The starting design was an antibody Fv set against a largely helical, acid-rich face of a bacterial EthD family reductase.

Target sequence: MIDVIMCIRRREDISPEEFHDYWRNTHGPLVRQHAPKLGIRRYVQHHANETGLEAIVQDSRGCNHEDFDGVAVISFDSLDDMAANGAQPEALAASDELLEDEKNFIDHQRSLIWFTDHHEIIA

Starting design: VH: EVQLLESGGGLVQPGGSLRLSCAASGFTFDDYQMNWVRQAPGKGLEWVSSISFSGSLTYYADSLKGRFTISRDNSKNTLYLQMNSLRAEDTAVYYCARASLKTLDIWGQGTLVTVSS VL: QSVLTQPPSASGTPGQRVTISCTGTSSNIGAFNAVSWYQQLPGTAPKLLIYGNKKRASGVPNRFSGSKSGTSASLAISGLRSEDFADYYCGTYDLSLSRQVFGGGTRLEIK

Predicted starting complex, target first:
């Protein structure tokens, strides 16, 4: 199983509240609808919050204070399955629709995408 | 000031054509999906068409059946609706509307299209 | 036929509270937090009042409120005023149709 990670920064012209509500409650259902066409096995949204601990933990580890508004984790059975499913016309149309919807709330030029292997150390 | 201004409406005979324009100002036009919504006299709102940010994806009400074409020119901040093979039931005020977060948040004042012999 | 169902009319007296219903399905009102309400004064374009089920657009008085339960939504107007005479439309996005959908509109009369 392969996980695709998207580290998301929101559009500058929408509020954090608008971003989190739209992502969860409008974009999320669209992903759910298209997931079978795209071969998506799991979709998890991690919404950044403000605990008050962020700077303390970042400072204790020598990290910078840059952050994202959220992280999406999208899981597929394999790279080969993702590529095979993604090449089908129905999947291409679904992918285009999801990208267009992301433009409502994501600043893609300030966001990151990478591919990761999942290792569960504590279950 | 955020504005949408429609033009190009008028009287046309059945089977005729019109091209509507919508001039946008006061916002970054290509950051928004755009829509046409119409309202026949004494009737409610009917969604007509929408177009994606770049113009690459277009959507139409089934009742139009390929007679209308939505387009945009982001360099001119202008939305268009090409209406062909017009019918009496196409008589309506046509509104240009901006979408944000799946909401039509800014509307133009509308342009009247009358299809009559 | 409108996709969303609204009563064709409603009425109230100044100072009263009125609600306008909007009934949809699991593919529209039930699928998203994206219900909008639009006010259309006589002879004018629609104007956004409520978005995201319950959020007021800029400049909209707090006597206008929206809510959603299951596949139905409501617009409530408290402290009715004569200037509230208008047509009110609900709207949202439909997941199955991939488009905006509207209610048939409700004419609110102030007695």
């Amino acid at each position: 199983m392969i996980d695709v990670i998207m580290c998301i920064r929101r559009r500058e012209d929408i509020s954090p509240e608008e971003f989190h509500d739209y992502w969860r409650n409008t974009h999320g259902p669209l992903v759910r609808q298209h997931a079978p066409k795209l071969g998506i096995r799991r979709y998890v949204q991690h919404h950044a919050n403000e605990t008050g601990l962020e700077a303390i933990v970042q400072d204790s580890r020598g990290c910078n204070h840059e952050d994202f508004d959220g992280v999406a984790v999208i899981s597929f059975d394999s790279l080969d399955d993702m590529a095979a499913n993604g090449a089908q016309p129905e999947a291409l149309a679904a992918s285009d629709e999801l990208l267009e919807d992301e433009k409502n709330f994501i600043d893609h030029q300030r966001s990151l995408i990478w591919f990761t292997d999942h290792h569960e150390i504590i279950a | 000031e955020v504005q949408l201004l429609e033009s190009g409406g008028g009287l046309v005979q059945p089977g005729g054509s019109l091209r509507l324009s919508c001039a946008a100002s006061g916002f970054t036009f290509d950051d928004y999906q755009m829509n046409w919504v119409r309202q026949a006299p004494g009737k409610g709102l009917e969604w007509v068409s929408s177009i994606s940010f770049s113009g690459s994806l277009t959507y139409y009400a089934d009742s139009l059946k390929g007679r209308f074409t939505i387009s945009r020119d982001n360099s001119k901040n202008t939305l268009y609706l090409q209406m062909n093979s017009l019918r009496a039931e196409d008589t309506a005020v046509y509104y240009c509307a901006r979408a944000s977060l799946k909401t039509l948040d800014i509307w133009g004042q509308g342009t009247l299209v009358t299809v009559s012999s | 036929q409108s996709v969303l169902t609204q009563p064709p009319s409603a009425s109230g007296t100044p100072g009263q509270r009125v609600t306008i219903s909007c009934t949809g399905t699991s593919s529209n009102i039930g699928a998203f937090n994206a219900v909008s309400w639009y006010q259309q004064l006589p002879g004018t374009a629609p104007k956004l009042l409520i978005y995201g089920n319950k959020k007021r657009a800029s400049g909209v008085p707090n006597r206008f409120s929206g809510s959603k339960s299951g596949t139905s939504a409501s617009l409530a107007i408290s402290g009715l005023r004569s200037e509230d005479f208008a047509d009110y439309y609900c709207g949202t996005y439909d997941l199955s149709l991939s488009r905006q959908v509207f209610g048939g509109g409700t004419r609110l009369e102030i007695k």

All structures and outcomes here were computed, not measured. Numbering is sequential along each chain; H: and L: mark the binder's heavy and light chains, and unprefixed residues belong to the target.

In CDR-H1, H:Asp31 and H:Tyr32 hydrogen-bonded to the loop residues Arg11 and Asp13, respectively, while CDR-H2 gathered around Glu100. In CDR-H3, H:Leu101 and H:Lys102 lay against Tyr22, the lysine also forming a salt bridge with Asp101. The light chain followed the helical stretch from Glu18 to Gln33.

Computationally, the variant carrying H:p.Leu57Ile bound comparably to the starting design. This CDR-H2 leucine had rested on Asp96 and Glu100, whereas isoleucine, which branches closer to the backbone, reached only Asp96. The lost contact apparently mattered little, and the start remained the running best.

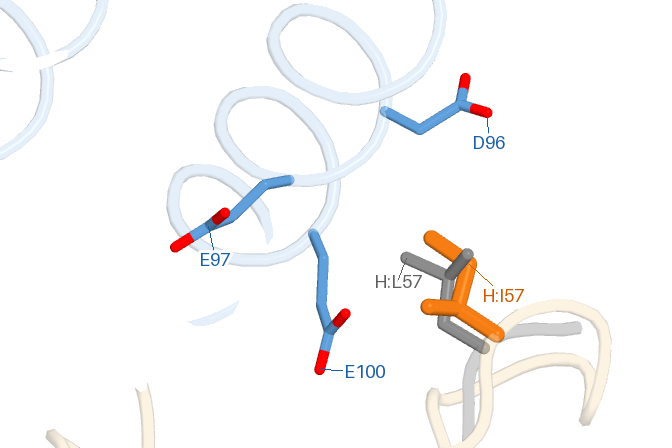
H:p.Leu57Ile is shown with the old side chain in gray, the new one in orange, and target Asp96, Glu97 and Glu100 in blue. Each close-up shows one of several predicted models, with close polar atoms joined by dashes; the text counts only contacts that most of the models share.

H:p.Tyr32Ala + H:p.Phe53Lys, applied to this design, yielded a far looser predicted binder. The tyrosine had bonded to Asp13, and H:Phe53 had lain across Glu100, Lys103 and Asn104, with a backbone hydrogen bond to Glu100. The variant could not be placed reliably on the target. Loss of aromatic surface was a plausible cause, but neither edit could be blamed alone.

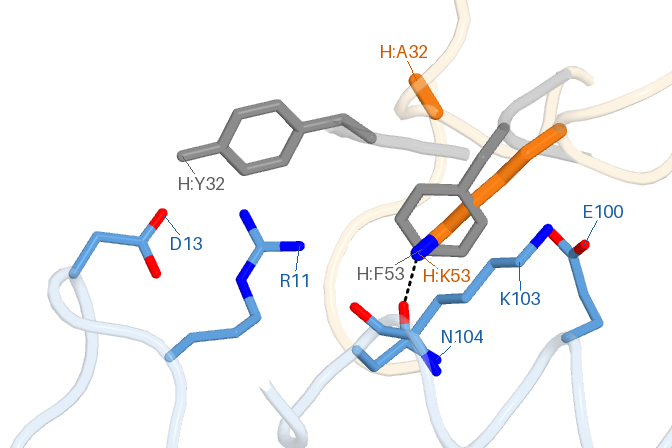
H:p.Tyr32Ala + H:p.Phe53Lys is shown with target Arg11, Asp13, Glu100, Lys103 and Asn104.

Per the model, H:p.Ser52Arg + H:p.Phe53Leu severely impaired recognition of the target. Both original residues had contacted Glu100, and no dependable arrangement emerged after the edits. Arginine might have complemented the acid, but it may have been too large for the serine's place, or leucine may have substituted poorly for a flat ring.

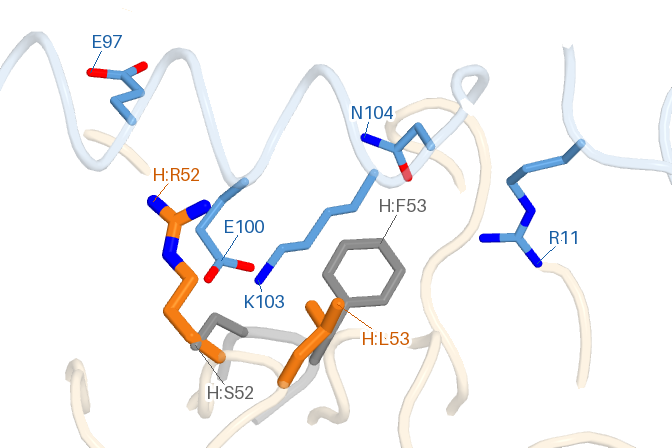
H:p.Ser52Arg + H:p.Phe53Leu is shown with target Glu97, Glu100, Lys103 and Asn104.

With the running best as the baseline, H:p.Asp31Tyr + L:p.Ala31Phe sharply lowered predicted affinity. The aspartate had made a backbone hydrogen bond to Arg11, and the CDR-L1 alanine had grazed Asn25 and Pro29. The new complex was too uncertain to interpret, although added bulk or the loss of a negative charge near Arg11 could have contributed.

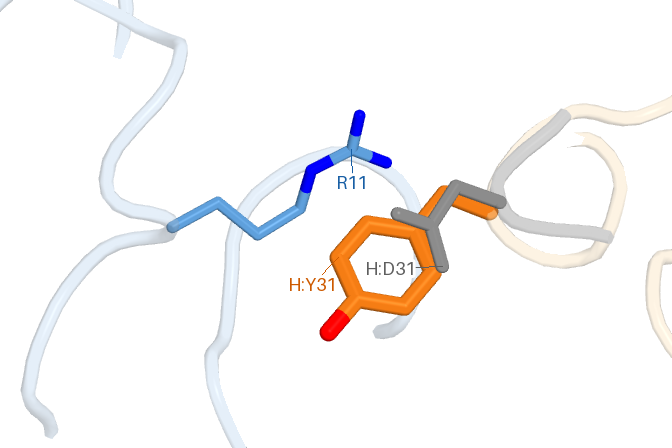
H:p.Asp31Tyr is shown with target Arg11.

What H:p.Ser52Asn + H:p.Phe53Gln did, basically, was greatly reduce computed binding. Two amides replaced the pair that had sat on Glu100, and the binder's position became uncertain. Three poor variants now shared the loss of H:Phe53, suggesting that its ring mattered, though each carried a second edit. The starting design remained the running best.

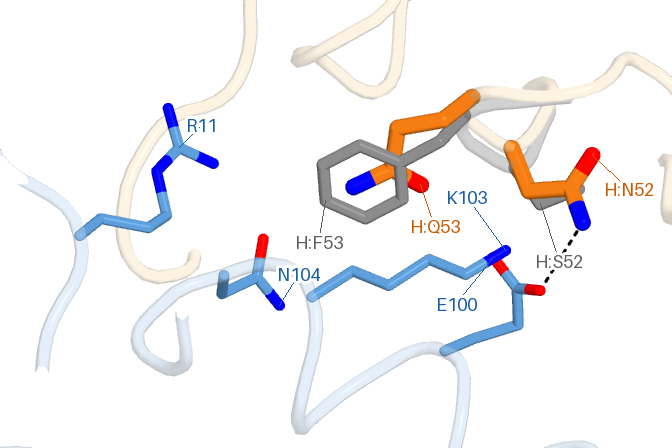
H:p.Ser52Asn + H:p.Phe53Gln is shown with target Arg11, Glu100, Lys103 and Asn104.

Computationally, the binder carrying H:p.Ser100Arg bound more favorably than the running best. This CDR-H3 serine had only brushed Asn104, but arginine formed a salt bridge with Glu18 and a hydrogen bond to the Asp13 backbone. Next door, H:Leu101 gained contact with Ile14 and lost its backbone hydrogen bond to Asn104. A long, positive side chain appeared to suit this acidic patch, and the edit was carried forward.

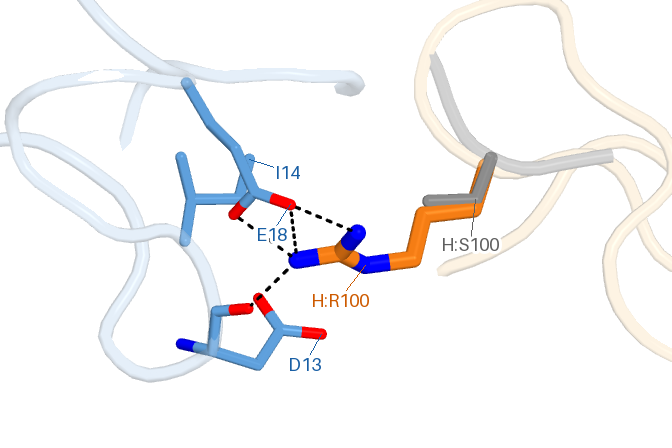
H:p.Ser100Arg is shown with target Asp13, Ile14 and Glu18.

Applied to this binder, L:p.Gly52Leu yielded a variant predicted to be equivalent to the running best. The CDR-L2 glycine had made no lasting contact, whereas leucine leaned on Glu18, and L:Asn33 gained a backbone-to-backbone hydrogen bond with Asn25. However, H:Phe53 lost its backbone bond to Glu100, and L:Lys55 its salt bridge with Asp21. Gains and losses may have cancelled, and the edit was not kept.

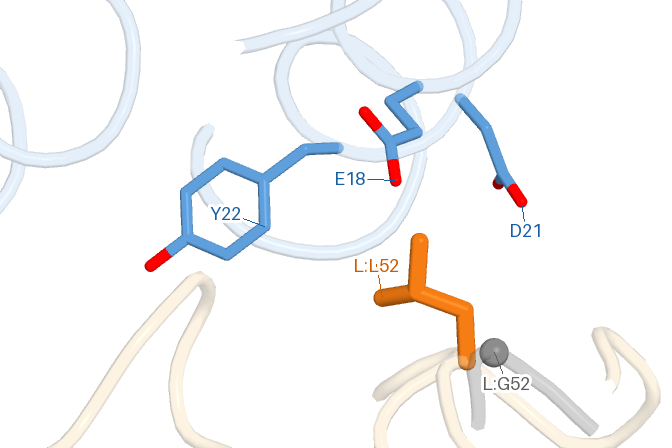
L:p.Gly52Leu is shown with target Glu18, Asp21 and Tyr22.

Per the model, H:p.Arg100Lys impaired recognition of the target. Lysine preserved the hydrogen bond to the Asp13 backbone but not the salt bridge with Glu18. Positive charge alone thus seemed insufficient: arginine's broad guanidinium group could probably span both partners where a single amino group could not. Arginine stayed.

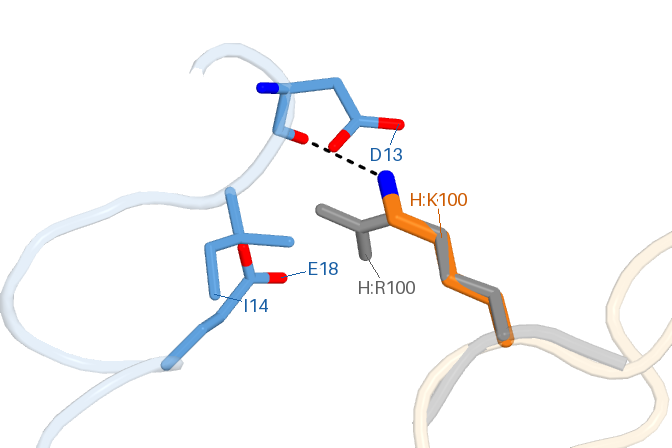
H:p.Arg100Lys is shown with target Asp13, Ile14 and Glu18.

Relative to the running best, H:p.Tyr32Phe + H:p.Thr103Ser raised predicted affinity. H:Tyr32 had by now been hydrogen-bonding to both Arg11 and Asp13, and phenylalanine, lacking the hydroxyl, merely skimmed them. Neither threonine nor serine at the CDR-H3 position touched the target consistently, while L:Asn33 gained the backbone-to-backbone bond with Asn25. These contacts did not readily explain the gain, nor could either edit take sole credit. Both were carried forward.

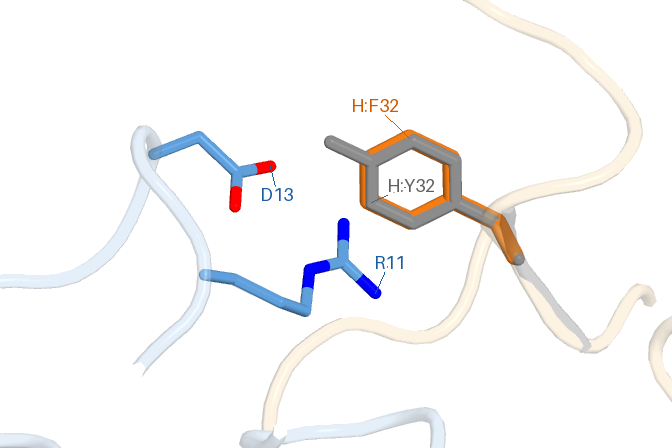
H:p.Tyr32Phe is shown with target Arg11 and Asp13.

What H:p.Ser52Asn + H:p.Leu101Phe did was cut modelled binding steeply. Asparagine kept the serine's contact with Glu100 and added a hydrogen bond, and phenylalanine met Ile14, Glu18 and Tyr22 as leucine had. Elsewhere, H:Leu57 left Asp96 and L:Asn33 lost its hydrogen bond to Asp21. The larger side chains may have shifted the fit at a cost that the new bond did not repay, and the pair was discarded.

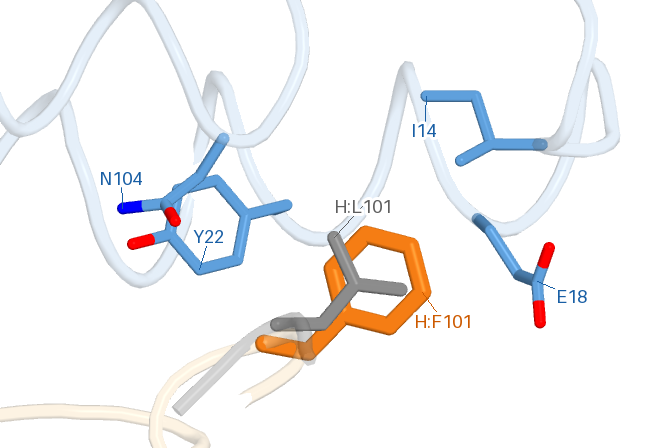
H:p.Leu101Phe is shown with target Ile14, Glu18, Tyr22 and Asn104.

Computationally, the binder carrying L:p.Lys55Arg bound about as well as the running best. Arginine retained the CDR-L2 lysine's salt bridge with Asp21 and contact with Glu17, adding a hydrogen bond to the Glu17 backbone and contact with Glu18. The shared charge pairing probably supplied most of what this position offered, and lysine stayed.

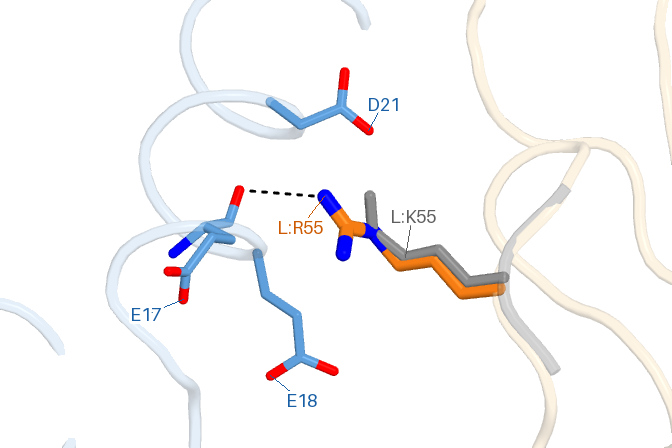
L:p.Lys55Arg is shown with target Glu17, Glu18 and Asp21.

L:p.Lys55Arg + L:p.Leu95Ile, applied to the same design, yielded an equivalent predicted binder. Arginine again paired with Asp21 and bonded to the Glu17 backbone. In CDR-L3, isoleucine touched Leu30 and Gln33, where the running best's leucine reached only Gln33. Both sites seemed tolerant of conservative exchanges, and neither edit was adopted.

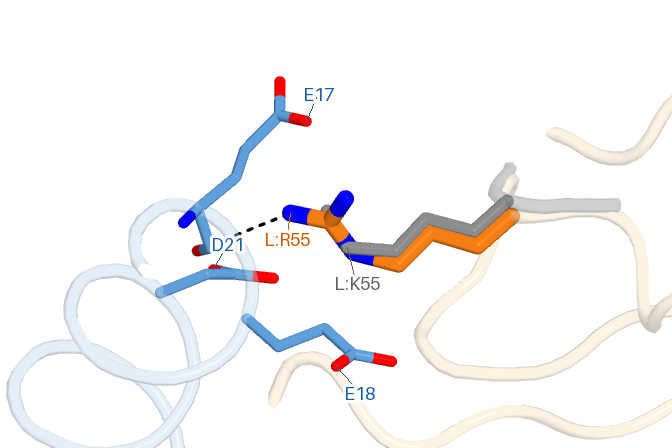
L:p.Lys55Arg is shown in this variant with target Glu17, Glu18 and Asp21.

Per the model, H:p.Tyr59Phe probably left recognition of the target intact. The CDR-H2 tyrosine had made only glancing contact with Glu97, and phenylalanine made none that persisted. The hydroxyl appeared to contribute little, and the running best was unchanged.

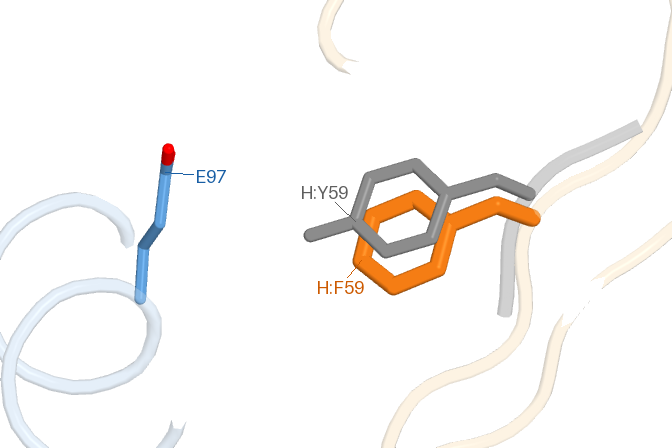
H:p.Tyr59Phe is shown with target Glu97.

Against the running best, H:p.Ser54Thr kept predicted affinity at baseline. This CDR-H2 serine had no stable partner on the target, and threonine, larger by a methyl group, just reached Lys103. So marginal a contact presumably added little, and the edit was set aside.

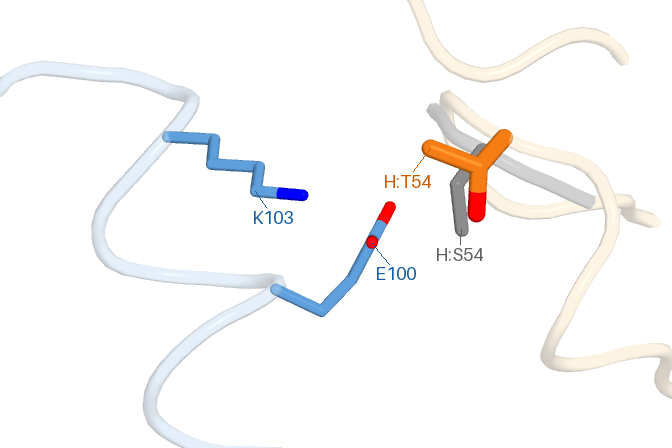
H:p.Ser54Thr is shown with target Glu100 and Lys103.

What the reversion H:p.Arg100Ser did, basically, was weaken computed binding by a large margin. The Glu18 salt bridge and the bond to the Asp13 backbone gave way to a faint touch on Asn104, and H:Leu101 lost Ile14. A new contact between H:Leu57 and Glu97 evidently did not compensate. The result supported an anchoring role for the arginine, which was retained.

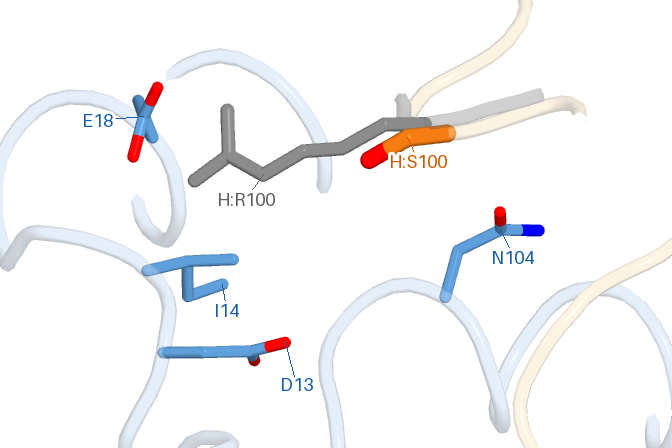
H:p.Arg100Ser is shown with target Asp13, Ile14, Glu18 and Asn104.

Computationally, the binder carrying H:p.Leu101Phe alone bound less favorably than the running best and was not kept. Both side chains lay against Ile14, Glu18 and Tyr22, so the contacts did not explain the loss; a rigid ring may simply have fitted less well. The drop was smaller than when H:p.Ser52Asn accompanied it, suggesting that the asparagine had added to the cost in that pair.

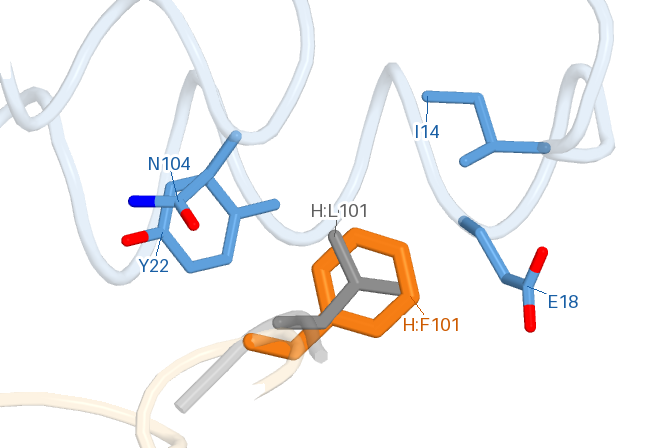
H:p.Leu101Phe is shown with target Ile14, Glu18, Tyr22 and Asn104.

The best design overall carried H:p.Tyr32Phe + H:p.Ser100Arg + H:p.Thr103Ser. It was predicted to bind far better than the start, with moderate confidence in the modelled interface.

Final design: VH: EVQLLESGGGLVQPGGSLRLSCAASGFTFDDFQMNWVRQAPGKGLEWVSSISFSGSLTYYADSLKGRFTISRDNSKNTLYLQMNSLRAEDTAVYYCARARLKSLDIWGQGTLVTVSS VL: QSVLTQPPSASGTPGQRVTISCTGTSSNIGAFNAVSWYQQLPGTAPKLLIYGNKKRASGVPNRFSGSKSGTSASLAISGLRSEDFADYYCGTYDLSLSRQVFGGGTRLEIK

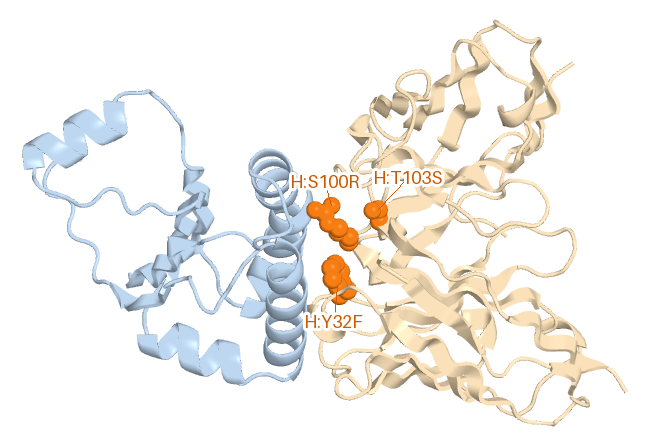
The final complex is shown with the target in pale blue, the binder in pale orange, and the side chains that differ from the start as orange spheres.

Against this target, the predictions favored positive side chains placed to reach particular acids: H:Arg100 at Glu18, H:Lys102 at Asp101, and L:Lys55 at Asp21. The evidence was strongest for H:Arg100, which neither lysine nor serine matched, whereas arginine served about as well as L:Lys55. They also favored aliphatic H:Leu101 over phenylalanine against Ile14, Glu18 and Tyr22, and the combination of H:Phe32 with H:Ser103. Paired edits pointed, less directly, to small H:Ser52 beside aromatic H:Phe53 at Glu100. L:Phe32 supplied aromatic packing on Thr26, Pro29 and Leu30, and L:Asn33 and L:Tyr51 supplied hydrogen bonds along the same helical stretch, although these three, like H:Lys102, were never varied.

The predictions argued against enlarging H:Leu101 to a ring, enlarging H:Ser52 while replacing H:Phe53, or putting aromatics at H:Asp31 and L:Ala31 together. Conservative edits at H:Ser54, H:Leu57, H:Tyr59 and L:Leu95 made little difference, and extra contacts alone did not ensure tighter predicted binding.